# Editing an antibody Fv against UPF0102 protein CLFO_22760

The site on UPF0102 protein CLFO_22760, from Eubacteriales, posed a problem of mixed chemistry. Along a largely helical surface, aromatic and aliphatic side chains lay among lysines and a glutamate, so a binder had to cover greasy patches without stranding the charges beside them. All structures and binding effects described here were computed, and none was measured.

Target sequence: MKKKTGHYGEQLSRKYFINKGYLILNSNYRTRLGEIDIIAQKDDTIIFVEVKTRKTMTFGLAREAVNYKKQVTLIKLAEQYIQYKKLKNMNFRFDVMEVQWNENKNQYEINHIENAF

Starting Fv: VH: EVQLQESGPSLVKPSQTLSLTCSVTGDSISSVLWSWIRKFPGNKLEYMGYIPLLVNPKYHPSLKSRISITRDTSKNQYYLQLNSVTTEDTATYYCARYEDYYWGQGTSVTVSS VL: DIVLTQSPATLSVTPGDSVSLSCRASQSVSDDLHWYQQKSHESPRLLIKYASESLSGIPSRFSGSGSGTDFTLSINSVETEDFGMYFCQQVQYFPPTFGGGTKLEIK

Structure prediction before any mutation:
Amino acid sequence: MKKKTGHYGEQLSRKYFINKGYLILNSNYRTRLGEIDIIAQKDDTIIFVEVKTRKTMTFGLAREAVNYKKQVTLIKLAEQYIQYKKLKNMNFRFDVMEVQWNENKNQYEINHIENAF
Amino acid sequence: EVQLQESGPSLVKPSQTLSLTCSVTGDSISSVLWSWIRKFPGNKLEYMGYIPLLVNPKYHPSLKSRISITRDTSKNQYYLQLNSVTTEDTATYYCARYEDYYWGQGTSVTVSS
Amino acid sequence: DIVLTQSPATLSVTPGDSVSLSCRASQSVSDDLHWYQQKSHESPRLLIKYASESLSGIPSRFSGSGSGTDFTLSINSVETEDFGMYFCQQVQYFPPTFGGGTKLEIK
Repeated sequence: MKKKTGHYGEQLSRKYFINKGYLILNSNYRTRLGEIDIIAQKDDTIIFVEVKTRKTMTFGLAREAVNYKKQVTLIKLAEQYIQYKKLKNMNFRFDVMEVQWNENKNQYEINHIENAF
Repeated sequence: EVQLQESGPSLVKPSQTLSLTCSVTGDSISSVLWSWIRKFPGNKLEYMGYIPLLVNPKYHPSLKSRISITRDTSKNQYYLQLNSVTTEDTATYYCARYEDYYWGQGTSVTVSS
Repeated sequence: DIVLTQSPATLSVTPGDSVSLSCRASQSVSDDLHWYQQKSHESPRLLIKYASESLSGIPSRFSGSGSGTDFTLSINSVETEDFGMYFCQQVQYFPPTFGGGTKLEIK
């Protein structure tokens, strides 16, 4: 089911960011507007991350799959978080993590798309 | 009731910067996303970009090198700057609020020598 | 960018007629399509959002249908105040794009 695959993709993504030196601030941050999958920080930059997990080998589609309506929702959620935590003098960025099963290597592959929107 | 009103020059010379103001009443610009849209002669509409409250604005790729959208929350206004205009930028410019799609009345701008 | 093709370009009708306006997308936009009305010297007015969602304050004679690439705005029993331009807009992909419009005019 999608939740099981999405949960694993989010776990892999968190490990990826930790290995890159990010501090995970929140996972699955929820309000009435929806959810942000990962919120992480490195230096003075806070990233808001959408994780897309796919069984296909086509990475480009994940970037296009965060449509304009979803982008606006994520921006509203991020701004609620920024206000709630009273974050100041920070840089904010929206990223997409594309997590896709590679049949040839029998493993998941990660594509990190910075500034996706 | 939400109301948006565009203001600025109606005539701009080529190579100059077009600067427009959107004044908002009945809502705070800190609550949603705010947009600029233009309508060319011949009824072609183009979405130019939007500005949120706390994160960076997003622009149409064809305009990215010369457009700037900014805000002043203390005045409840947001702004459009379009640099290096040509006659191709002659249009009616609208400010608009996302989601409920409130539009201003529009302001006609001619770019001409 | 996603191209939206509206047809017909002009539709001449008598008040009381029922009409359908077409919007076709160059690729699937799911149901992320809006319909606007714009009369002379007025700003655009949102009629239908997300292909078929009604809006408060919009007469019930306006309805939308379709998904994917093919969308229709229907006006049941056109009234004299309905004449003007009609635009579709896709909002699935950035930048949002608009169709070229259909002019609804009196016959």

The prefixes H: and L: mark the binder's heavy and light chains, and residues without a prefix belong to the target. Numbering is sequential along each chain.

## Step 1: H:Tyr50 to His, H:Leu54 to Phe, H:Tyr98 to Phe

Histidine in place of H:Tyr50, with phenylalanine in place of both H:Leu54 and H:Tyr98, was predicted to bind worse than the start, which remained the working design. H:Tyr50 had lain against Tyr68 and Ile75, H:Leu54 against Glu79, Ile82 and Gln83, and H:Tyr98 against Tyr68 and Val72. The variant could not be placed reliably, and no single edit could be blamed.

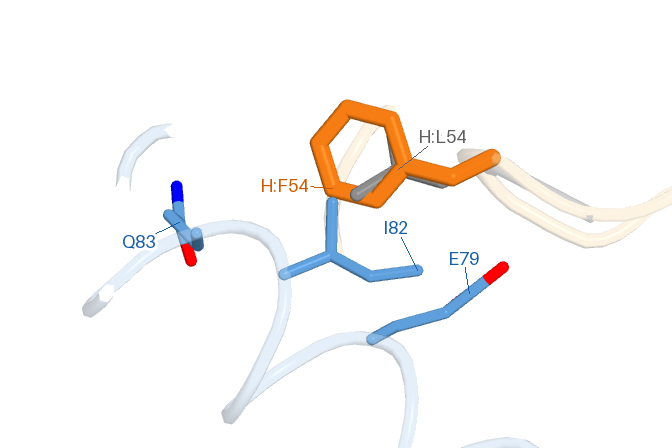
Phenylalanine in place of H:Leu54 near Glu79, Ile82 and Gln83, with the old side chain gray, the new one orange and target residues blue. In every panel, a dashed line is a polar contact in that particular model; the text counts only contacts that most of the models share.

## Step 2: L:Gln92 to Phe

With phenylalanine in place of L:Gln92, the Fv was expected to bind better, and this became the working design. Both residues at this CDR-L3 position rested on Asn67 and made a main-chain hydrogen bond to the Tyr68 backbone, so the contacts did not explain the gain.

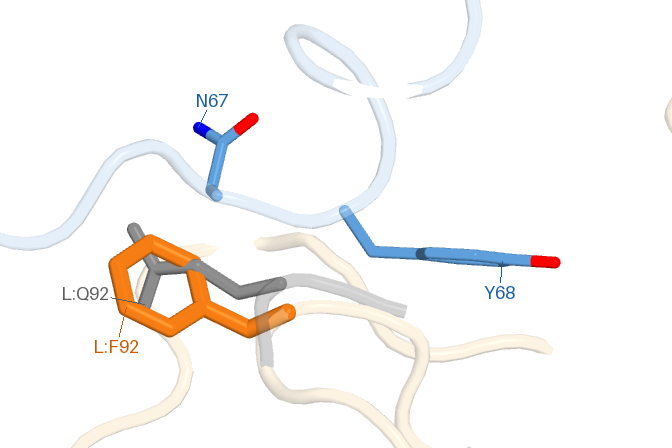
Phenylalanine in place of L:Gln92, beside Asn67 and Tyr68.

## Step 3: H:Leu33 to Val, H:Tyr50 to Arg, L:Tyr93 to Leu

Valine in place of H:Leu33, arginine in place of H:Tyr50 and leucine in place of L:Tyr93 sharply reduced predicted affinity and were dropped. H:Leu33 had covered Val72, H:Tyr50 had spanned Tyr68 and Ile75, and L:Tyr93 had grazed Ala65 and Tyr68. No dependable complex emerged. A charge may have suited that nonpolar patch poorly, but arginine was never tried alone.

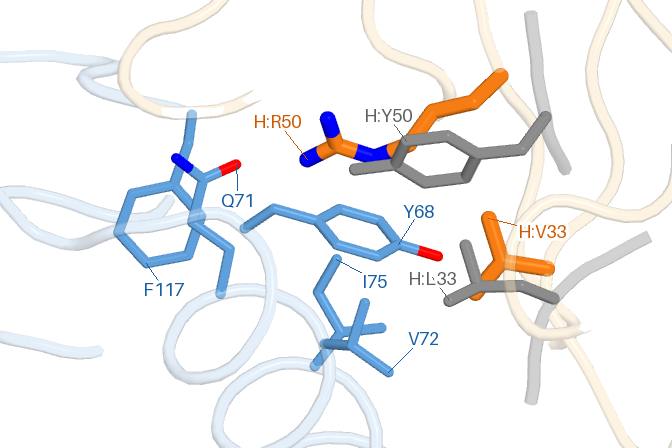
Arginine in place of H:Tyr50 and valine in place of H:Leu33, near Tyr68, Val72 and Ile75.

## Step 4: L:Phe94 to Leu

The variant with leucine in place of L:Phe94 lost a great deal of computed affinity and was discarded. The phenyl ring had leaned on Tyr68, whereas leucine's position was uncertain. Hydrophobicity alone was apparently insufficient here.

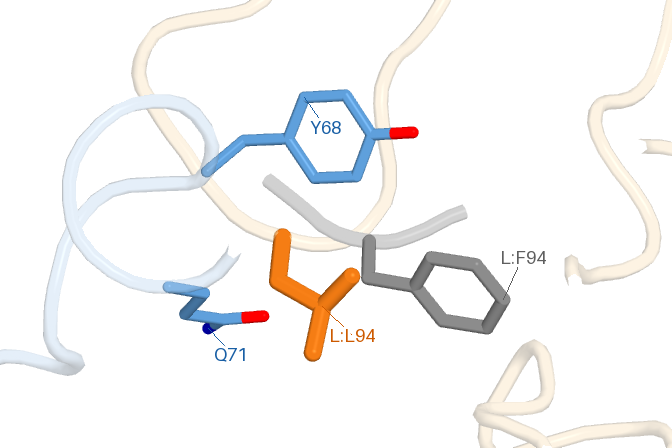
Leucine in place of L:Phe94, with Tyr68 and Gln71.

## Step 5: L:Val91 to Glu

Glutamate in place of L:Val91 was compared with the working design, and its predicted binding was far worse, so valine stayed. Valine had only brushed Tyr68 and Lys69. The variant had no trustworthy binding geometry, but partly burying a carboxylate may have cost more than the nearby lysine could repay.

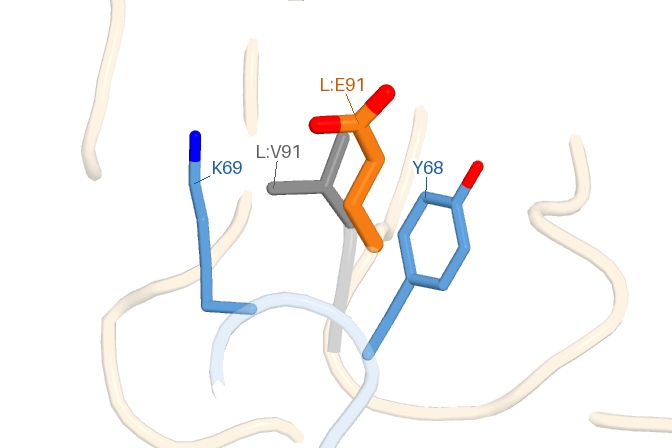
Glutamate in place of L:Val91, near Tyr68 and Lys69.

## Step 6: L:Phe94 to Ile

With isoleucine in place of L:Phe94, the Fv was modelled to bind worse, and phenylalanine was retained. Isoleucine kept the Tyr68 contact and added Asn67 and Gln71. Elsewhere, H:Tyr50 gained a hydrogen bond to Gln71, H:Lys58 reached Ile75, and L:Val91 settled against Tyr68. These additions seemingly could not compensate for losing an aromatic partner for Tyr68.

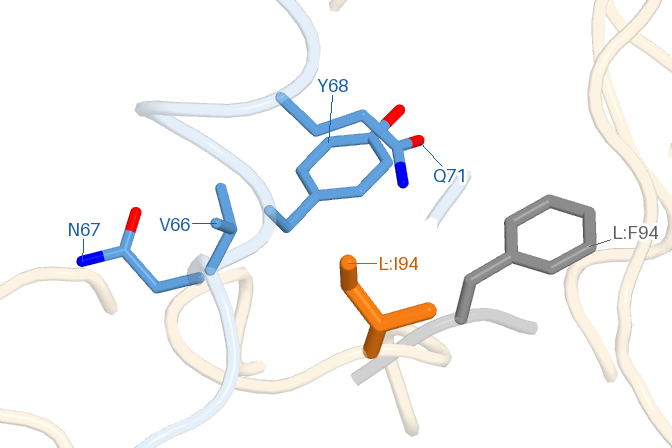
Isoleucine in place of L:Phe94, with Val66, Asn67, Tyr68 and Gln71.

## Step 7: H:Tyr50 to His

Histidine in place of H:Tyr50, now alone, was a strongly affinity-reducing edit in the prediction and was rejected. Tyrosine had bridged Tyr68 and Ile75, while histidine gave no convincing arrangement. Its smaller, more polar ring probably covered that surface less well.

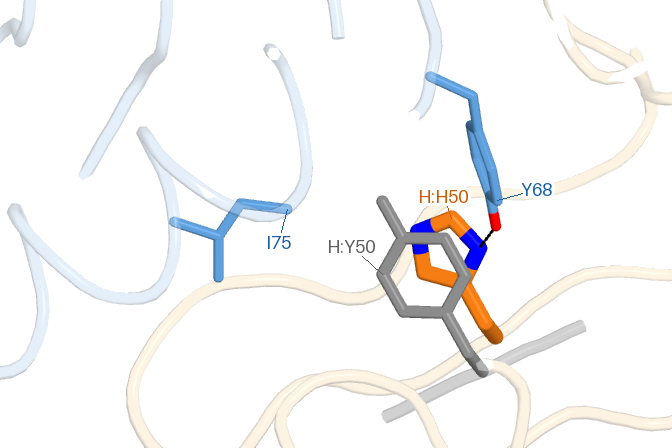
Histidine in place of H:Tyr50, beside Tyr68 and Ile75.

## Step 8: H:Tyr50 to Trp, H:Lys58 to Phe, L:Phe94 to Ile

The variant with tryptophan in place of H:Tyr50, phenylalanine in place of H:Lys58 and isoleucine in place of L:Phe94 lost predicted affinity heavily and was set aside. H:Tyr50 had touched Tyr68 and Ile75, H:Lys58 had met Phe117, and L:Phe94 had flanked Tyr68. The new contacts could not be assigned. Isoleucine alone had done less damage, suggesting that one or both heavy-chain edits contributed.

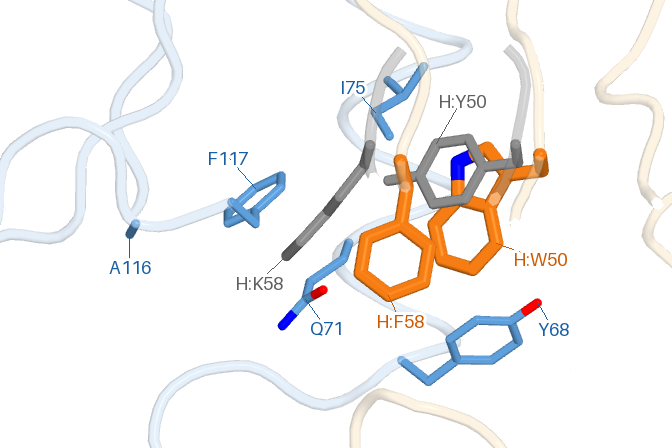
Tryptophan in place of H:Tyr50 and phenylalanine in place of H:Lys58, near Tyr68, Ile75 and Phe117.

## Step 9: L:Pro96 to Leu

Leucine in place of L:Pro96 was judged far better in computed binding and joined the working design. Like proline, it sat against Tyr68. Meanwhile L:Tyr93 came to rest on Asn67, and framework residue H:Tyr47 lost its hydrogen bond to Tyr68. The longer, more flexible side chain plausibly filled the space around that ring well enough to outweigh the lost bond.

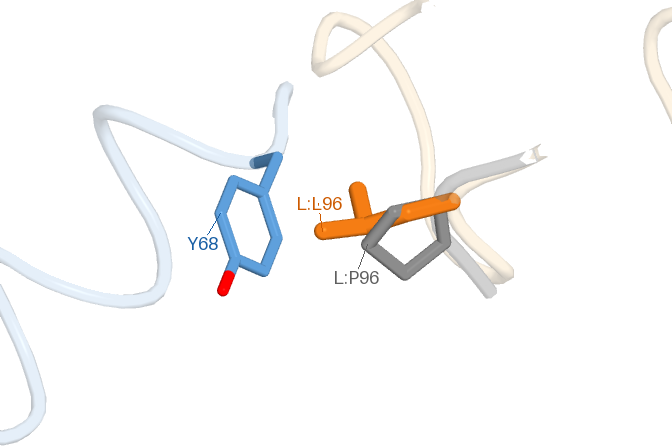
Leucine in place of L:Pro96, beside Tyr68.

## Step 10: L:Phe94 to Trp

With tryptophan in place of L:Phe94, the Fv was expected to bind about the same, so the working design stood. The indole contacted Tyr68 as the phenyl ring had, although H:Tyr98 lost touch with Val72. Set beside leucine and isoleucine, this pointed to a preference for an aromatic face, with no reward for extra size.

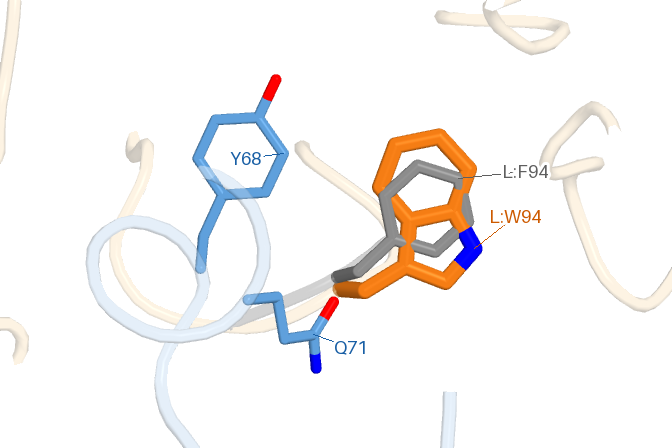
Tryptophan in place of L:Phe94, with Tyr68 and Gln71.

## Step 11: H:Tyr50 to Phe, H:Leu53 to His, L:Leu96 to Ile

Phenylalanine in place of H:Tyr50, histidine in place of H:Leu53 and isoleucine in place of L:Leu96 together reduced modelled affinity and were not kept. H:Tyr50 had by then rested only on Ile75, and phenylalanine reached Tyr68 as well. Histidine preserved the backbone hydrogen bond to Glu79, and isoleucine stayed on Tyr68, but L:Tyr93 left Asn67. These modest shifts did not reveal which edit was responsible.

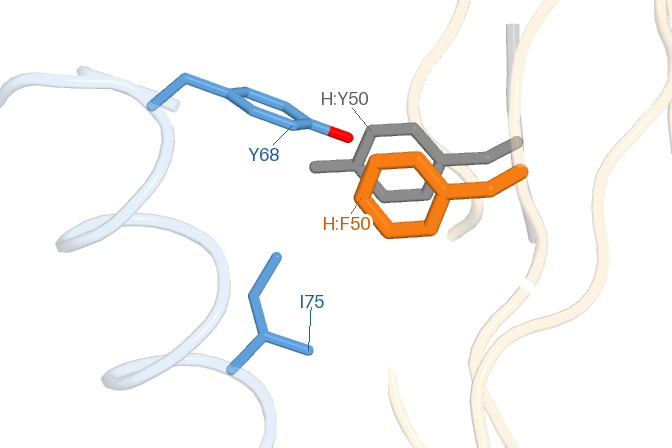
Phenylalanine in place of H:Tyr50, beside Tyr68 and Ile75.

## Step 12: H:Leu54 to Pro

The variant with proline in place of H:Leu54 suffered a large predicted loss of affinity and was abandoned. Leucine had lain across Glu79, Ile82 and Gln83 while its backbone hydrogen-bonded to Glu79. No reliable model resulted, but proline lacks an amide hydrogen, so it probably broke that bond and may have distorted CDR-H2.

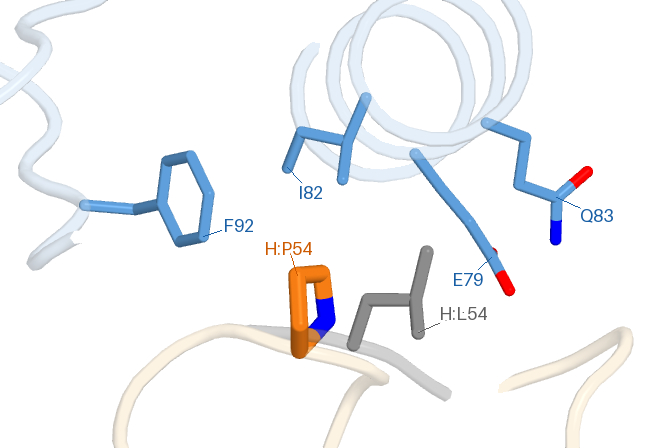
Proline in place of H:Leu54, near the target's Glu79, Ile82, Gln83 and Phe92.

## Step 13: H:Pro52 to Ala, L:Tyr50 to Phe, L:Phe92 to Trp

Alanine in place of H:Pro52, phenylalanine in place of L:Tyr50 and tryptophan in place of L:Phe92 were assessed together. Predicted binding was far worse, and none was carried forward. The old side chains had contacted Ile75, Lys69 and Asn67, respectively. With the variant's placement unresolved, the cause remained open.

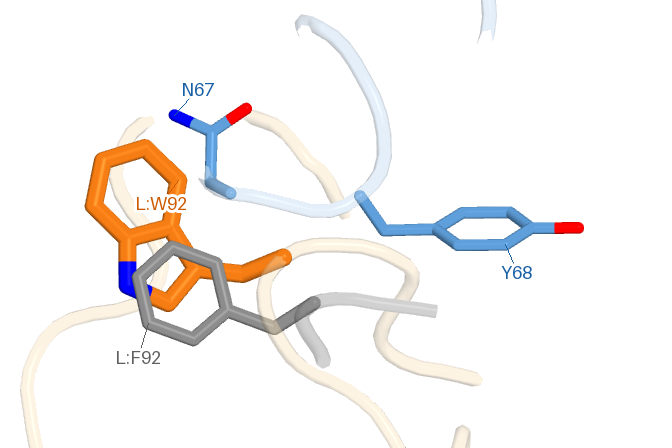
Tryptophan in place of L:Phe92, beside Asn67 and Tyr68.

## Step 14: H:Leu33 to Tyr, H:Tyr98 to Asn, L:Ser30 to Gly

With tyrosine in place of H:Leu33, asparagine in place of H:Tyr98 and glycine in place of L:Ser30, the Fv was computed to bind better, and all three entered the working design. Where leucine had met Val72, H:Tyr33 stretched along Ile75, Lys76 and Glu79 and hydrogen-bonded to the glutamate. H:Asn98 traded packing against Tyr68 and Val72 for a hydrogen bond to Tyr68. Neither L:Ser30 nor L:Gly30 touched the target consistently.

H:Leu53 also gained packing with Glu79, and H:Lys58 with Ile75, which H:Tyr50 relinquished. The new hydrogen bonds may have helped, though no edit was isolated.

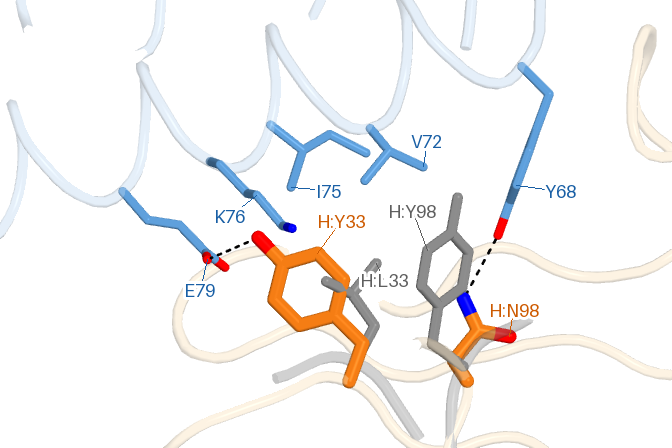
Tyrosine in place of H:Leu33 and asparagine in place of H:Tyr98, with Tyr68, Val72, Ile75, Lys76 and Glu79.

## Step 15: H:Val55 to Ile

Isoleucine in place of H:Val55 was predicted to be affinity-neutral, so valine remained. Both made a backbone hydrogen bond to Glu79 and nestled against that residue and the target's Phe92 and Phe94. Isoleucine also reached Ile75, without evident benefit.

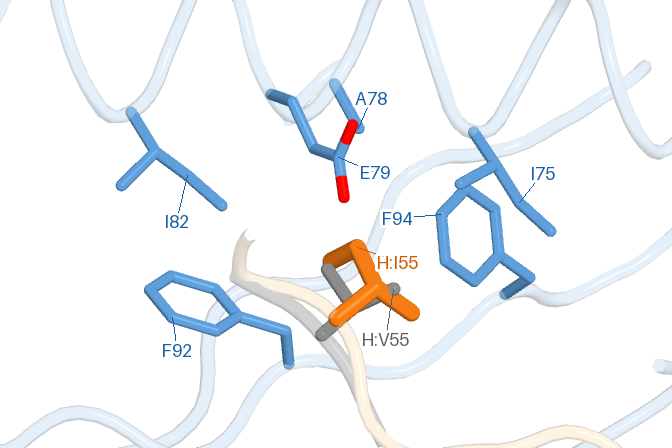
Isoleucine in place of H:Val55, near the target's Ile75, Glu79, Phe92 and Phe94.

## The final design

The best design came from step 14 and carried H:Tyr33, H:Asn98, L:Gly30, L:Phe92 and L:Leu96. Its predicted binding was far better than that of the start, and its interface was modelled with confidence.

Final Fv: VH: EVQLQESGPSLVKPSQTLSLTCSVTGDSISSVYWSWIRKFPGNKLEYMGYIPLLVNPKYHPSLKSRISITRDTSKNQYYLQLNSVTTEDTATYYCARNEDYYWGQGTSVTVSS VL: DIVLTQSPATLSVTPGDSVSLSCRASQSVGDDLHWYQQKSHESPRLLIKYASESLSGIPSRFSGSGSGTDFTLSINSVETEDFGMYFCQQVFYFPLTFGGGTKLEIK

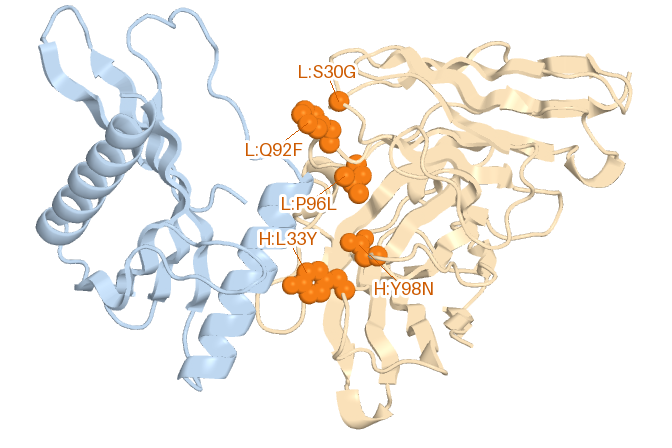
The whole final complex, with the target pale blue, the binder pale orange and side chains that differ from the start as orange spheres.

## What this target wants from a binder

The predictions favored enclosing Tyr68, with an aromatic ring at L:94, leucine at L:96 and tyrosine at H:50, while phenylalanine at L:92 covered neighboring Asn67. They also favored holding Glu79 with the backbone of H:Leu53, H:Leu54 and H:Val55, whose aliphatic side chains covered the surface around it. Tyrosine at H:33 and asparagine at H:98 added hydrogen bonds to these two anchors, but were favored only as a set with L:Gly30. The salt bridges from H:Glu99 to Lys76 and from L:Asp32 to Lys69 paired the lysines in the final model, though neither was tested.

The predictions argued against leucine or isoleucine at L:94, histidine at H:50, glutamate at L:91 and proline at H:54. Suitable chemistry around Tyr68 and Glu79 appeared to matter more than simply adding contacts.